Researcher: The target is the transcriptional regulator MntR: MTQSVEDYLEAVYLLSGESEDVRVTDLSARLSVKKPSVVHALKTLTQKNFVKREHYGTVRLTTEGYAAARKIFRRHTVIKQFLISALGESEENAEKDACALEHILSNEALVKIARFGKRRTNDTR

The starting nanobody, numbered sequentially along its chain, is: QVQLVESGGGLVQAEGSLRLSCLVSGDIISYYSIGWYRQAPGKQREFVARINMVGKLTYADSVRGRFTISKDNSKKTLYLQMGSLQPEDTAVYYCRLKSPRDYWGQGTQVTVSS

Computed backbone of the complex, before any changes:
């Protein structure tokens, strides 16, 4: 899958932390996709009760959407931090690899990766 | 139930410094955008600074170069180091954790005398 519903949900989550309002234009720019693709994905996210469309073309996460986005963000962050701190990958490559690996890795692997990163952080300080 | 508790406000002379703290309940500070707002008497609440979920710092133009926002995830605390304070910085300063339910602290008064 190229642009998954999860990528759009995570983009709304991240943009909501950067500004008061999230707009279709902001999502289009961040994901490098055209506005009709954004509108289509927002329809899917609305049907799942993850987002609501607001006045003036803004988008807001629901409580359910925020919880789902946090899980996606945590999974991505745990993998990315491991690739950088344990394997010494560059920021750019760690981002690409984390995006790919988060769809492949088992929950057991994610838990163990998270524990490994925490252990190394404690050992360093 | 998320709770935010500000501290560190007070009276300071112009060109002085203060450090504000905001203690966040629970182990959630790294999953939300968190920042500072302020409200002077008779004015609307305005943005001061924030740290988003990926660690990006953003400052209002009026405080850039004078204020430094930081956080310590292990202490669950957000900080605002305020330097070169001026009378126009006088306000109640609020900690905000942005989520669908928006959480705000009670505020801490900062008063800068000339």
């Amino acid at each position: 899958m190229t642009q998954s519903v999860e990528d759009y949900l995570e983009a709304v989550y991240l943009l909501s932390g950067e500004s008061e309002d999230v707009r279709v234009t902001d999502l289009s720019a961040r994901l490098s996709v055209k506005k009709p693709s954004v509108v289509h994905a927002l329809k899917t996210l609305t049907q799942k009760n993850f987002v609501k469309r607001e006045h003036y073309g803004t988008v807001r996460l629901t409580t359910e959407g925020y919880a789902a986005a946090r899980k996606i963000f945590r999974r991505h962050t745990v993998i990315k931090q491991f690739l950088i701190s344990a394997l010494g990958e560059s920021e750019e490559n760690a981002e690409k690899d984390a995006c790919a690996l988060e769809h492949i890795l088992s929950n057991e692997a994610l838990v163990k990766i998270a524990r490994f990163g925490k252990r190394r952080t404690n050992d360093t300080r | 139930q998320v709770q935010l508790v500000e501290s560190g406000g007070g009276l300071v002379q112009a060109e002085g410094s203060l450090r504000l703290s905001c203690l966040v309940s629970g182990d959630i500070i790294s999953y939300y955008s968190i920042g500072w707002y302020r409200q002077a008497p008779g004015k609307q609440r305005e943005f001061v600074a924030r740290i988003n979920m990926v660690g990006k710092l953003t400052y209002a133009d009026s405080v850039r170069g004078r204020f430094t926002i930081s956080k310590d995830n292990s202490k669950k605390t957000l900080y605002l180091q305020m330097g070169s304070l001026q009378p126009e910085d006088t306000a109640v300063y609020y900690c905000r954790l942005k989520s669908p339910r928006d959480y705000w602290g009670q505020g801490t008064q900062v008063t800068v005398s000339s």

Modeller: All structures and binding effects discussed here are computed predictions, not measurements.

Researcher: Should I expect Val54Trp, in the nanobody's CDR2, to leave binding intact or alter it?

Modeller: It makes predicted binding far worse. Val54 rests against the target's helical Phe73, and with tryptophan no reliable bound arrangement emerges. The double ring may need more room than this spot offers.

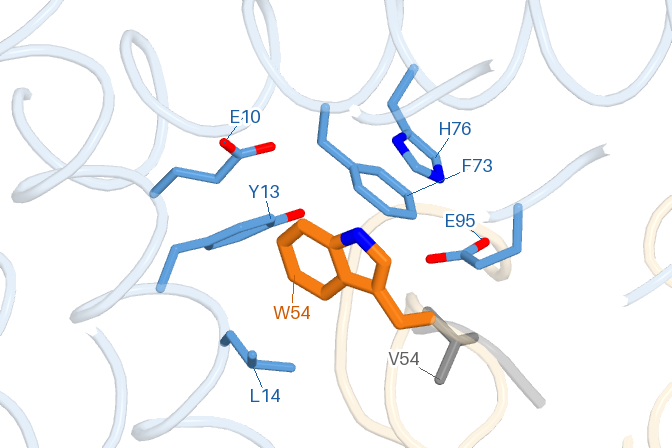
Val54Trp near target Tyr13, Leu14 and Phe73, with the old side chain in gray, the new in orange and target residues in blue. Throughout, dashed lines are the polar contacts of just the one model drawn; the discussion ignores those that don't recur across predictions.

Researcher: If we make Val54Phe, do we lose affinity?

Modeller: Yes, predicted affinity falls sharply. Phenylalanine could in principle stack with target Phe73, yet this mutant has no convincing placement either. Both aromatics fare badly, suggesting that the contact suits a compact hydrophobic residue. Val54 stays.

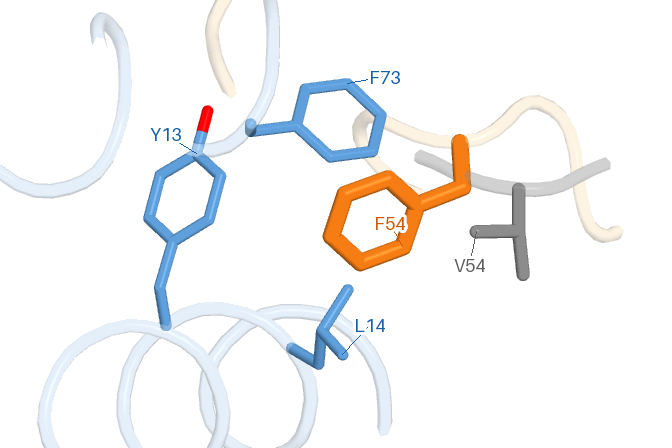
Val54Phe with target Tyr13, Leu14 and Phe73.

Researcher: Rank Pro100Phe, in CDR3, against the parent sequence: which binds more strongly?

Modeller: Neither; they look about equivalent in the predictions. Proline lies against target Thr62, Thr63 and Tyr66. Phenylalanine keeps the latter two, while binder Ser99 gains a backbone hydrogen bond to Tyr66. The loss and gain may offset each other, and Pro100 is retained.

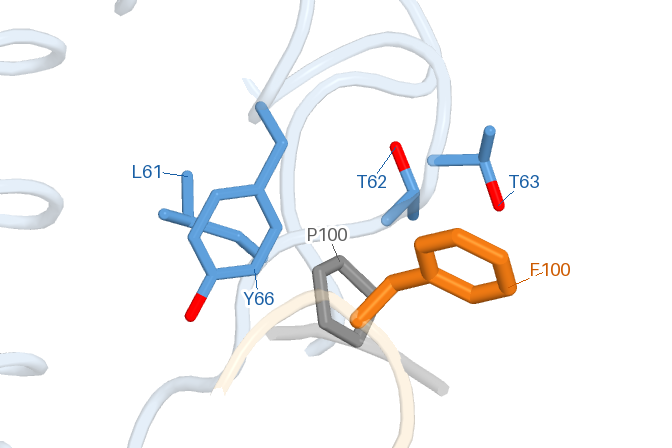
Pro100Phe with target Leu61, Thr62, Thr63 and Tyr66.

Researcher: Would you expect Ser33Glu, in CDR1, to loosen the binder's hold?

Modeller: Yes, the modelled hold loosens greatly. Ser33 sits against target Gly17 and hydrogen-bonds to its backbone, whereas glutamate yields no dependable complex. Glycine allows a close approach, which probably leaves little space for a longer, charged side chain.

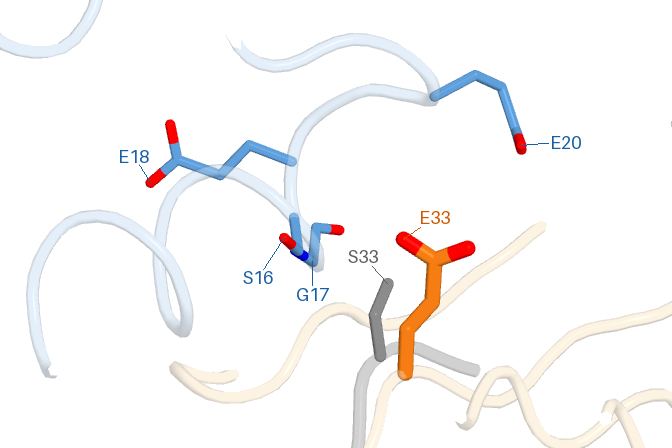
Ser33Glu with target Ser16, Gly17, Glu18 and Glu20.

Researcher: Should Arg50Glu, in CDR2, leave binding intact or shift it?

Modeller: The predicted shift is much for the worse. Arg50 hydrogen-bonds to the backbone of target Glu18, at the end of a helix, and the mutant cannot be placed with confidence. Exposed carbonyls at a helix end favor donors and positive charge, so glutamate plausibly suffers from offering neither.

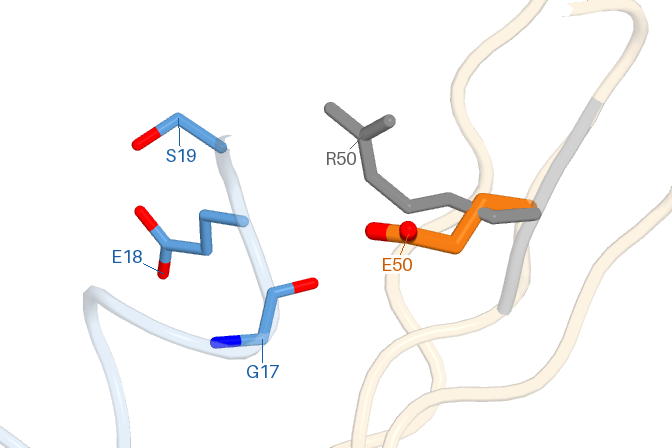
Arg50Glu laid onto the parent's pose, with target Gly17, Glu18 and Ser19.

Researcher: Do we lose affinity with Arg50His?

Modeller: Yes, computed affinity drops steeply, with no trustworthy binding geometry. Histidine can donate a hydrogen bond, but it is shorter and mostly neutral, so it may not reach the target's Glu18 backbone as arginine does.

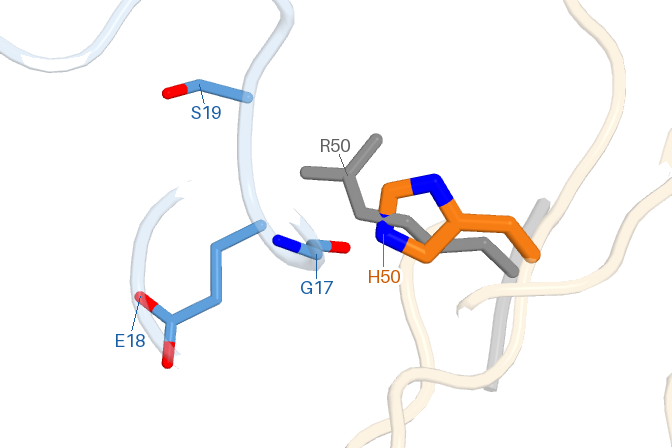
Arg50His with target Gly17, Glu18 and Ser19.

Researcher: Which binds more strongly, Arg50Trp or the parent sequence?

Modeller: The parent sequence, by a wide predicted margin. Tryptophan has bulk and a donor, yet gives no credible complex to replace the bond to target Glu18. Together, these replacements suggest that arginine's flexible reach and positive charge matter, and Arg50 stays.

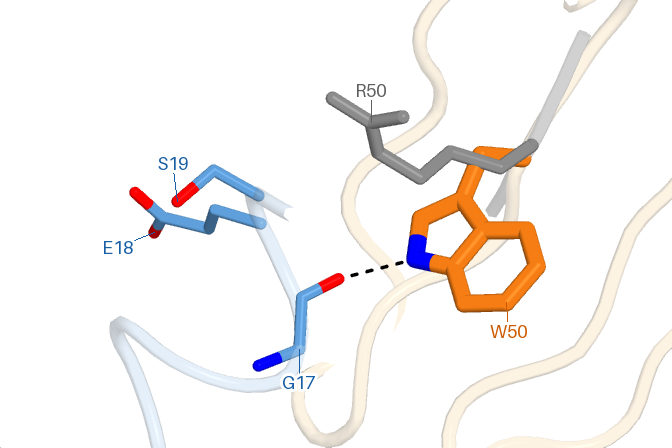
Arg50Trp with target Gly17, Glu18 and Ser19.

Researcher: Would Arg96Asn, in CDR3, loosen the hold?

Modeller: Yes, it is predicted to loosen. Arg96 forms a salt bridge with Glu20 in a target loop, while the shorter, neutral asparagine finds no lasting partner. Binder Lys98 also loses its hydrogen bonds to the backbone of target Ser16 and Ser19, so the cost may extend beyond the salt bridge.

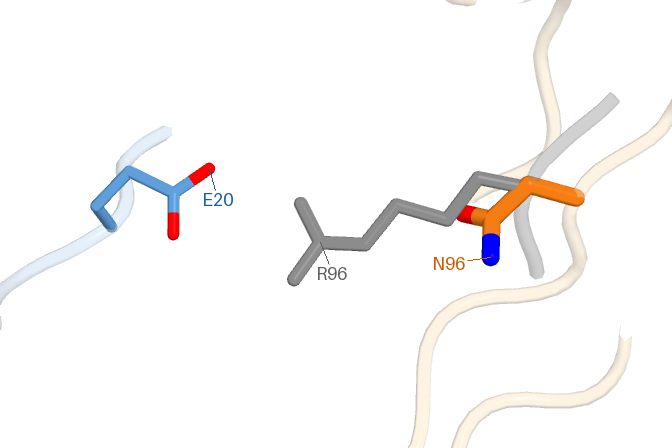
Arg96Asn with target Glu20.

Researcher: Should I expect Lys98Ser, also in CDR3, to preserve binding or alter it?

Modeller: Expect far weaker binding. Lys98 donates hydrogen bonds to the backbone of target Ser16 and Ser19, and with serine no clear bound arrangement appears. Serine is probably too short to reach those carbonyls, and it lacks lysine's charge.

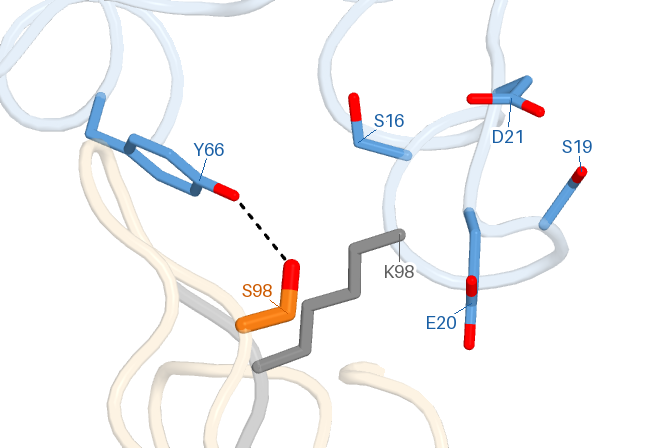
Lys98Ser with target Ser16, Ser19, Glu20, Asp21 and Tyr66.

Researcher: If we make Arg101Ser in the same loop, do we lose affinity?

Modeller: No, we gain predicted affinity. Neither residue touches the target consistently, so the contacts do not explain the improvement. Arg101Ser becomes part of the parent sequence.

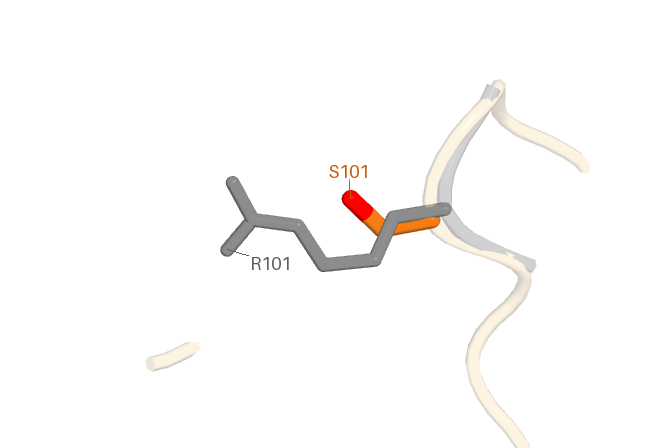
Arg101Ser, with no target residue close enough to be drawn.

Researcher: Rank Arg96Tyr against this new parent sequence.

Modeller: The mutant appears stronger in the predictions and is carried forward. The salt bridge to target Glu20 disappears, and tyrosine only grazes target Arg60. However, the binder's framework Tyr37 now lies against Glu20, while binder Arg50 adds a hydrogen bond to the target's Gly17 backbone and contact with Glu18. Binder Tyr31 gives up its backbone bond to target Tyr13 and its packing against Phe73 and Arg74.

I infer that the nanobody settles differently on the target. Asparagine also removes the salt bridge but brings none of these gains, so tyrosine's bulk may support the new fit.

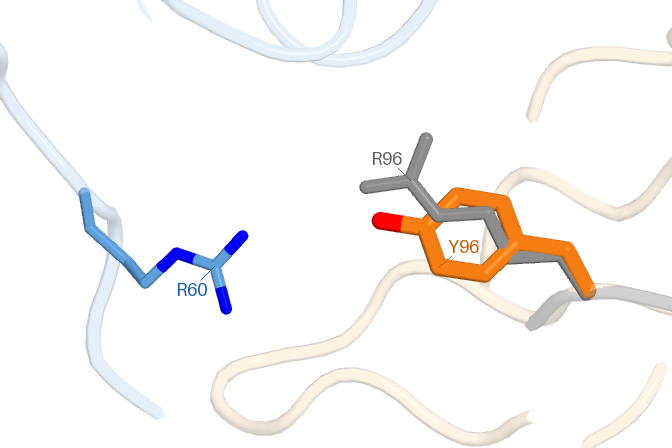
Arg96Tyr with target Arg60, the old binder laid onto the new pose.

Researcher: Would you expect Ser99Gly, in CDR3, to loosen the hold?

Modeller: No, the modelled hold tightens, and Ser99Gly joins the parent sequence. Both residues hydrogen-bond to target Arg60 through their own backbone, and binder Arg50 loses its newly gained contacts, so the contacts do not account for the benefit. Glycine may let the loop bend with less strain.

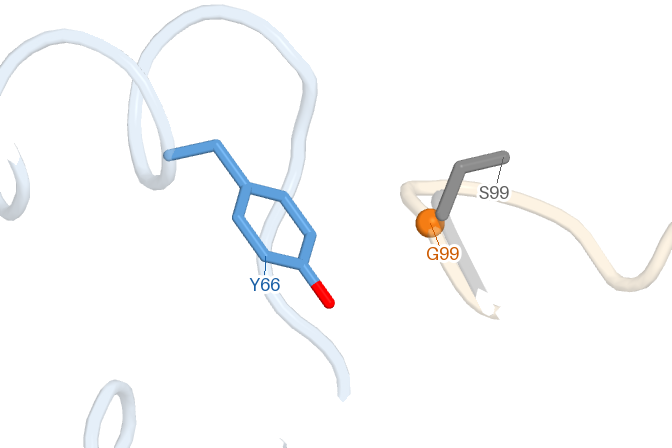
Ser99Gly with target Tyr66.

Researcher: Should Tyr32Ser, in CDR1, leave binding intact or alter it?

Modeller: Predicted binding becomes much worse. Tyr32 leans against target Tyr66, and serine substitutes a hydrogen bond for that packing. Binder Tyr31 regains its contacts with target Tyr13, Phe73 and Arg74, but binder Tyr37 loses its hydrogen bond and packing with target Glu20, and binder Asn52 no longer nestles against target Gly17. The ring may steady the whole binding orientation, and Tyr32 stays.

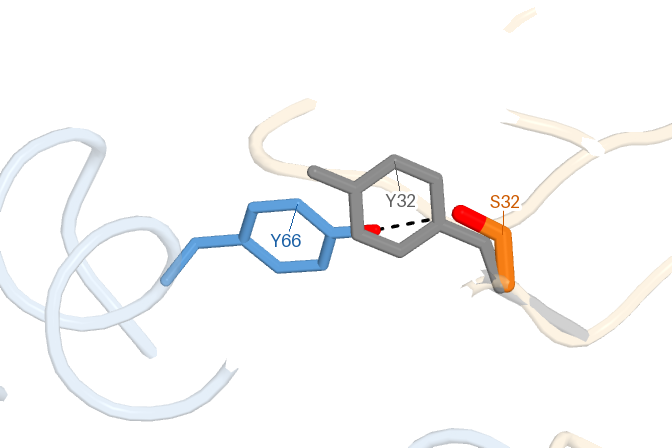
Tyr32Ser with target Tyr66, the old binder laid onto the new pose.

Researcher: Do we lose affinity with the neighboring change, Tyr31Phe?

Modeller: No, computed affinity is about the same. Either ring rests against target Arg70, suggesting that the hydroxyl adds little in this arrangement. The parent sequence keeps Tyr31.

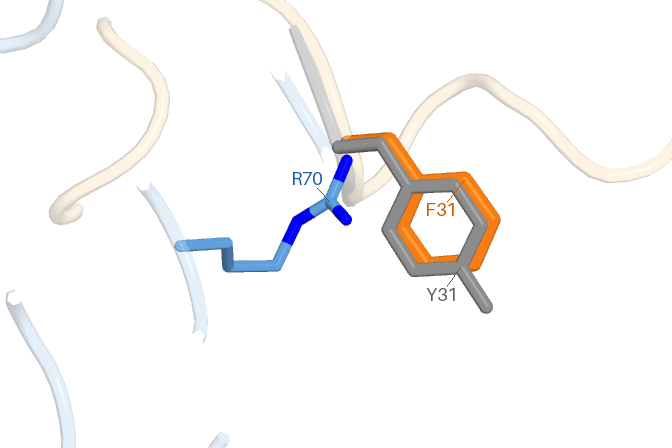
Tyr31Phe with target Arg70.

Researcher: Which binds more strongly, Gly99Arg or the parent sequence?

Modeller: The parent sequence is predicted to be far stronger. Gly99 bonds through its backbone to target Arg60, while the mutant has no reliable placement. Arginine could crowd nearby target Tyr66 or prevent a loop shape that glycine allows.

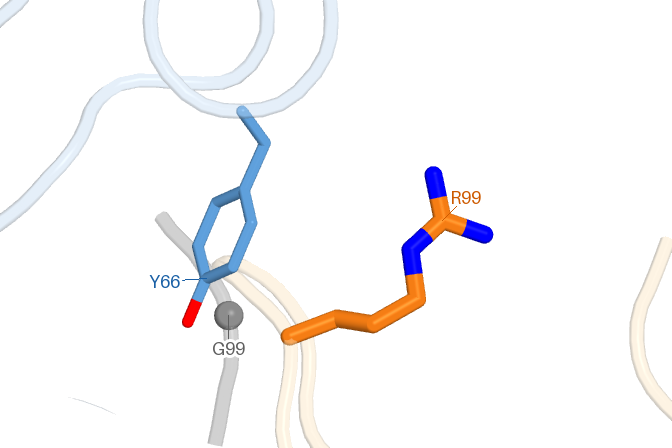
Gly99Arg with target Tyr66.

Researcher: Would Met53Ile, in CDR2, loosen the hold?

Modeller: Yes, the predicted hold loosens, so Met53 stays. Methionine lies across target Tyr13 and Gly17, whereas isoleucine keeps only Tyr13. Binder Lys98 gains packing against target Glu20 but loses its bond to the Ser16 backbone. A flexible, unbranched chain probably follows this helix surface better.

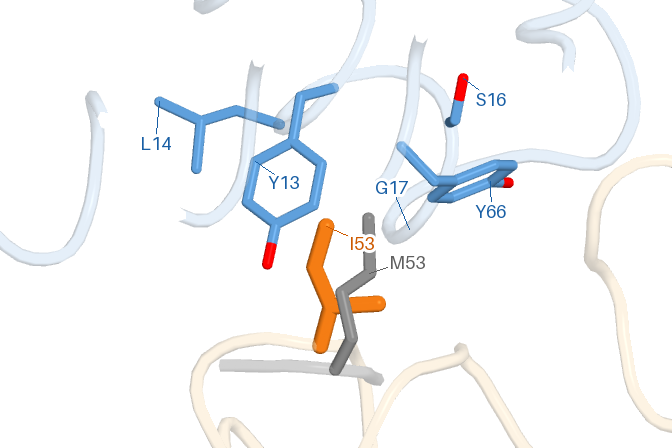
Met53Ile with target Tyr13, Leu14, Ser16 and Gly17.

Researcher: Should I expect Gly99Leu to leave binding intact or alter it?

Modeller: It makes predicted binding far worse. No convincing complex remains to support the backbone bond to target Arg60. Leucine is uncharged yet fares badly like arginine, and glycine beats serine, so size or backbone freedom is the likelier constraint.

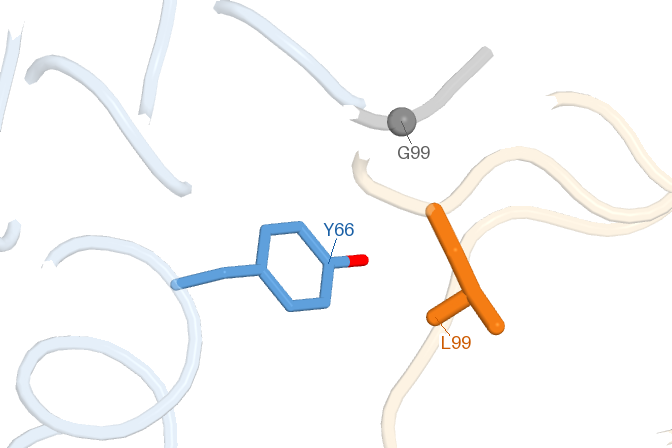
Gly99Leu with target Tyr66.

Researcher: Which design comes out best overall?

Modeller: Arg96Tyr/Ser99Gly/Arg101Ser is predicted to bind far better than the start, with moderate confidence in its modelled interface. Its sequence is: QVQLVESGGGLVQAEGSLRLSCLVSGDIISYYSIGWYRQAPGKQREFVARINMVGKLTYADSVRGRFTISKDNSKKTLYLQMGSLQPEDTAVYYCYLKGPSDYWGQGTQVTVSS

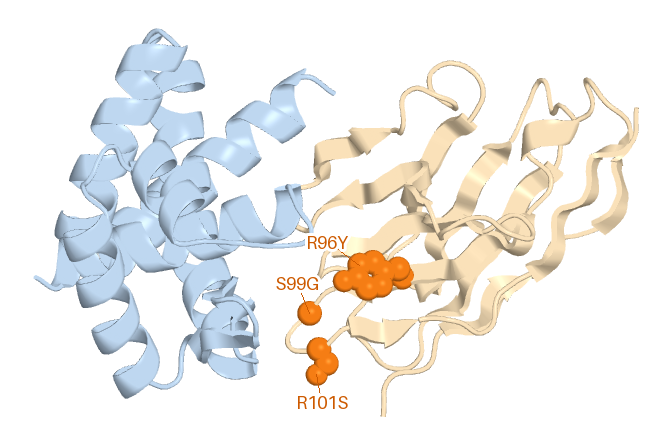
The whole final complex, with the target pale blue, the binder pale orange and Arg96Tyr/Ser99Gly/Arg101Ser as orange spheres.

Researcher: What does this target want from a binder?

Modeller: The predictions favor hydrogen-bond donors facing the target's backbone from Ser16 to Glu20, especially the binder's long, positive Arg50 and Lys98, with a small serine at position 33. In the final model, binder Asn52 also bonds to target Gly17, binder Tyr37 bonds to target Glu20, and binder Asp102 forms a salt bridge with target Arg60, though no mutant tests these directly.

Along the target's helices, they favor closely fitted packing: binder Tyr32 and Pro100 against target Tyr66, flexible Met53 against target Tyr13 and Gly17, compact Val54 against target Phe73, and a ring at position 31 against target Arg70. Phenylalanine is tolerated at binder positions 31 and 100. CDR3 does best with tyrosine at 96, glycine at 99 and serine at 101, apparently for indirect reasons.

In the binder, the predictions argue against bulk at 54 or 99, glutamate at 33, replacing Arg50, isoleucine at 53, and short polar residues at 32, 96 or 98.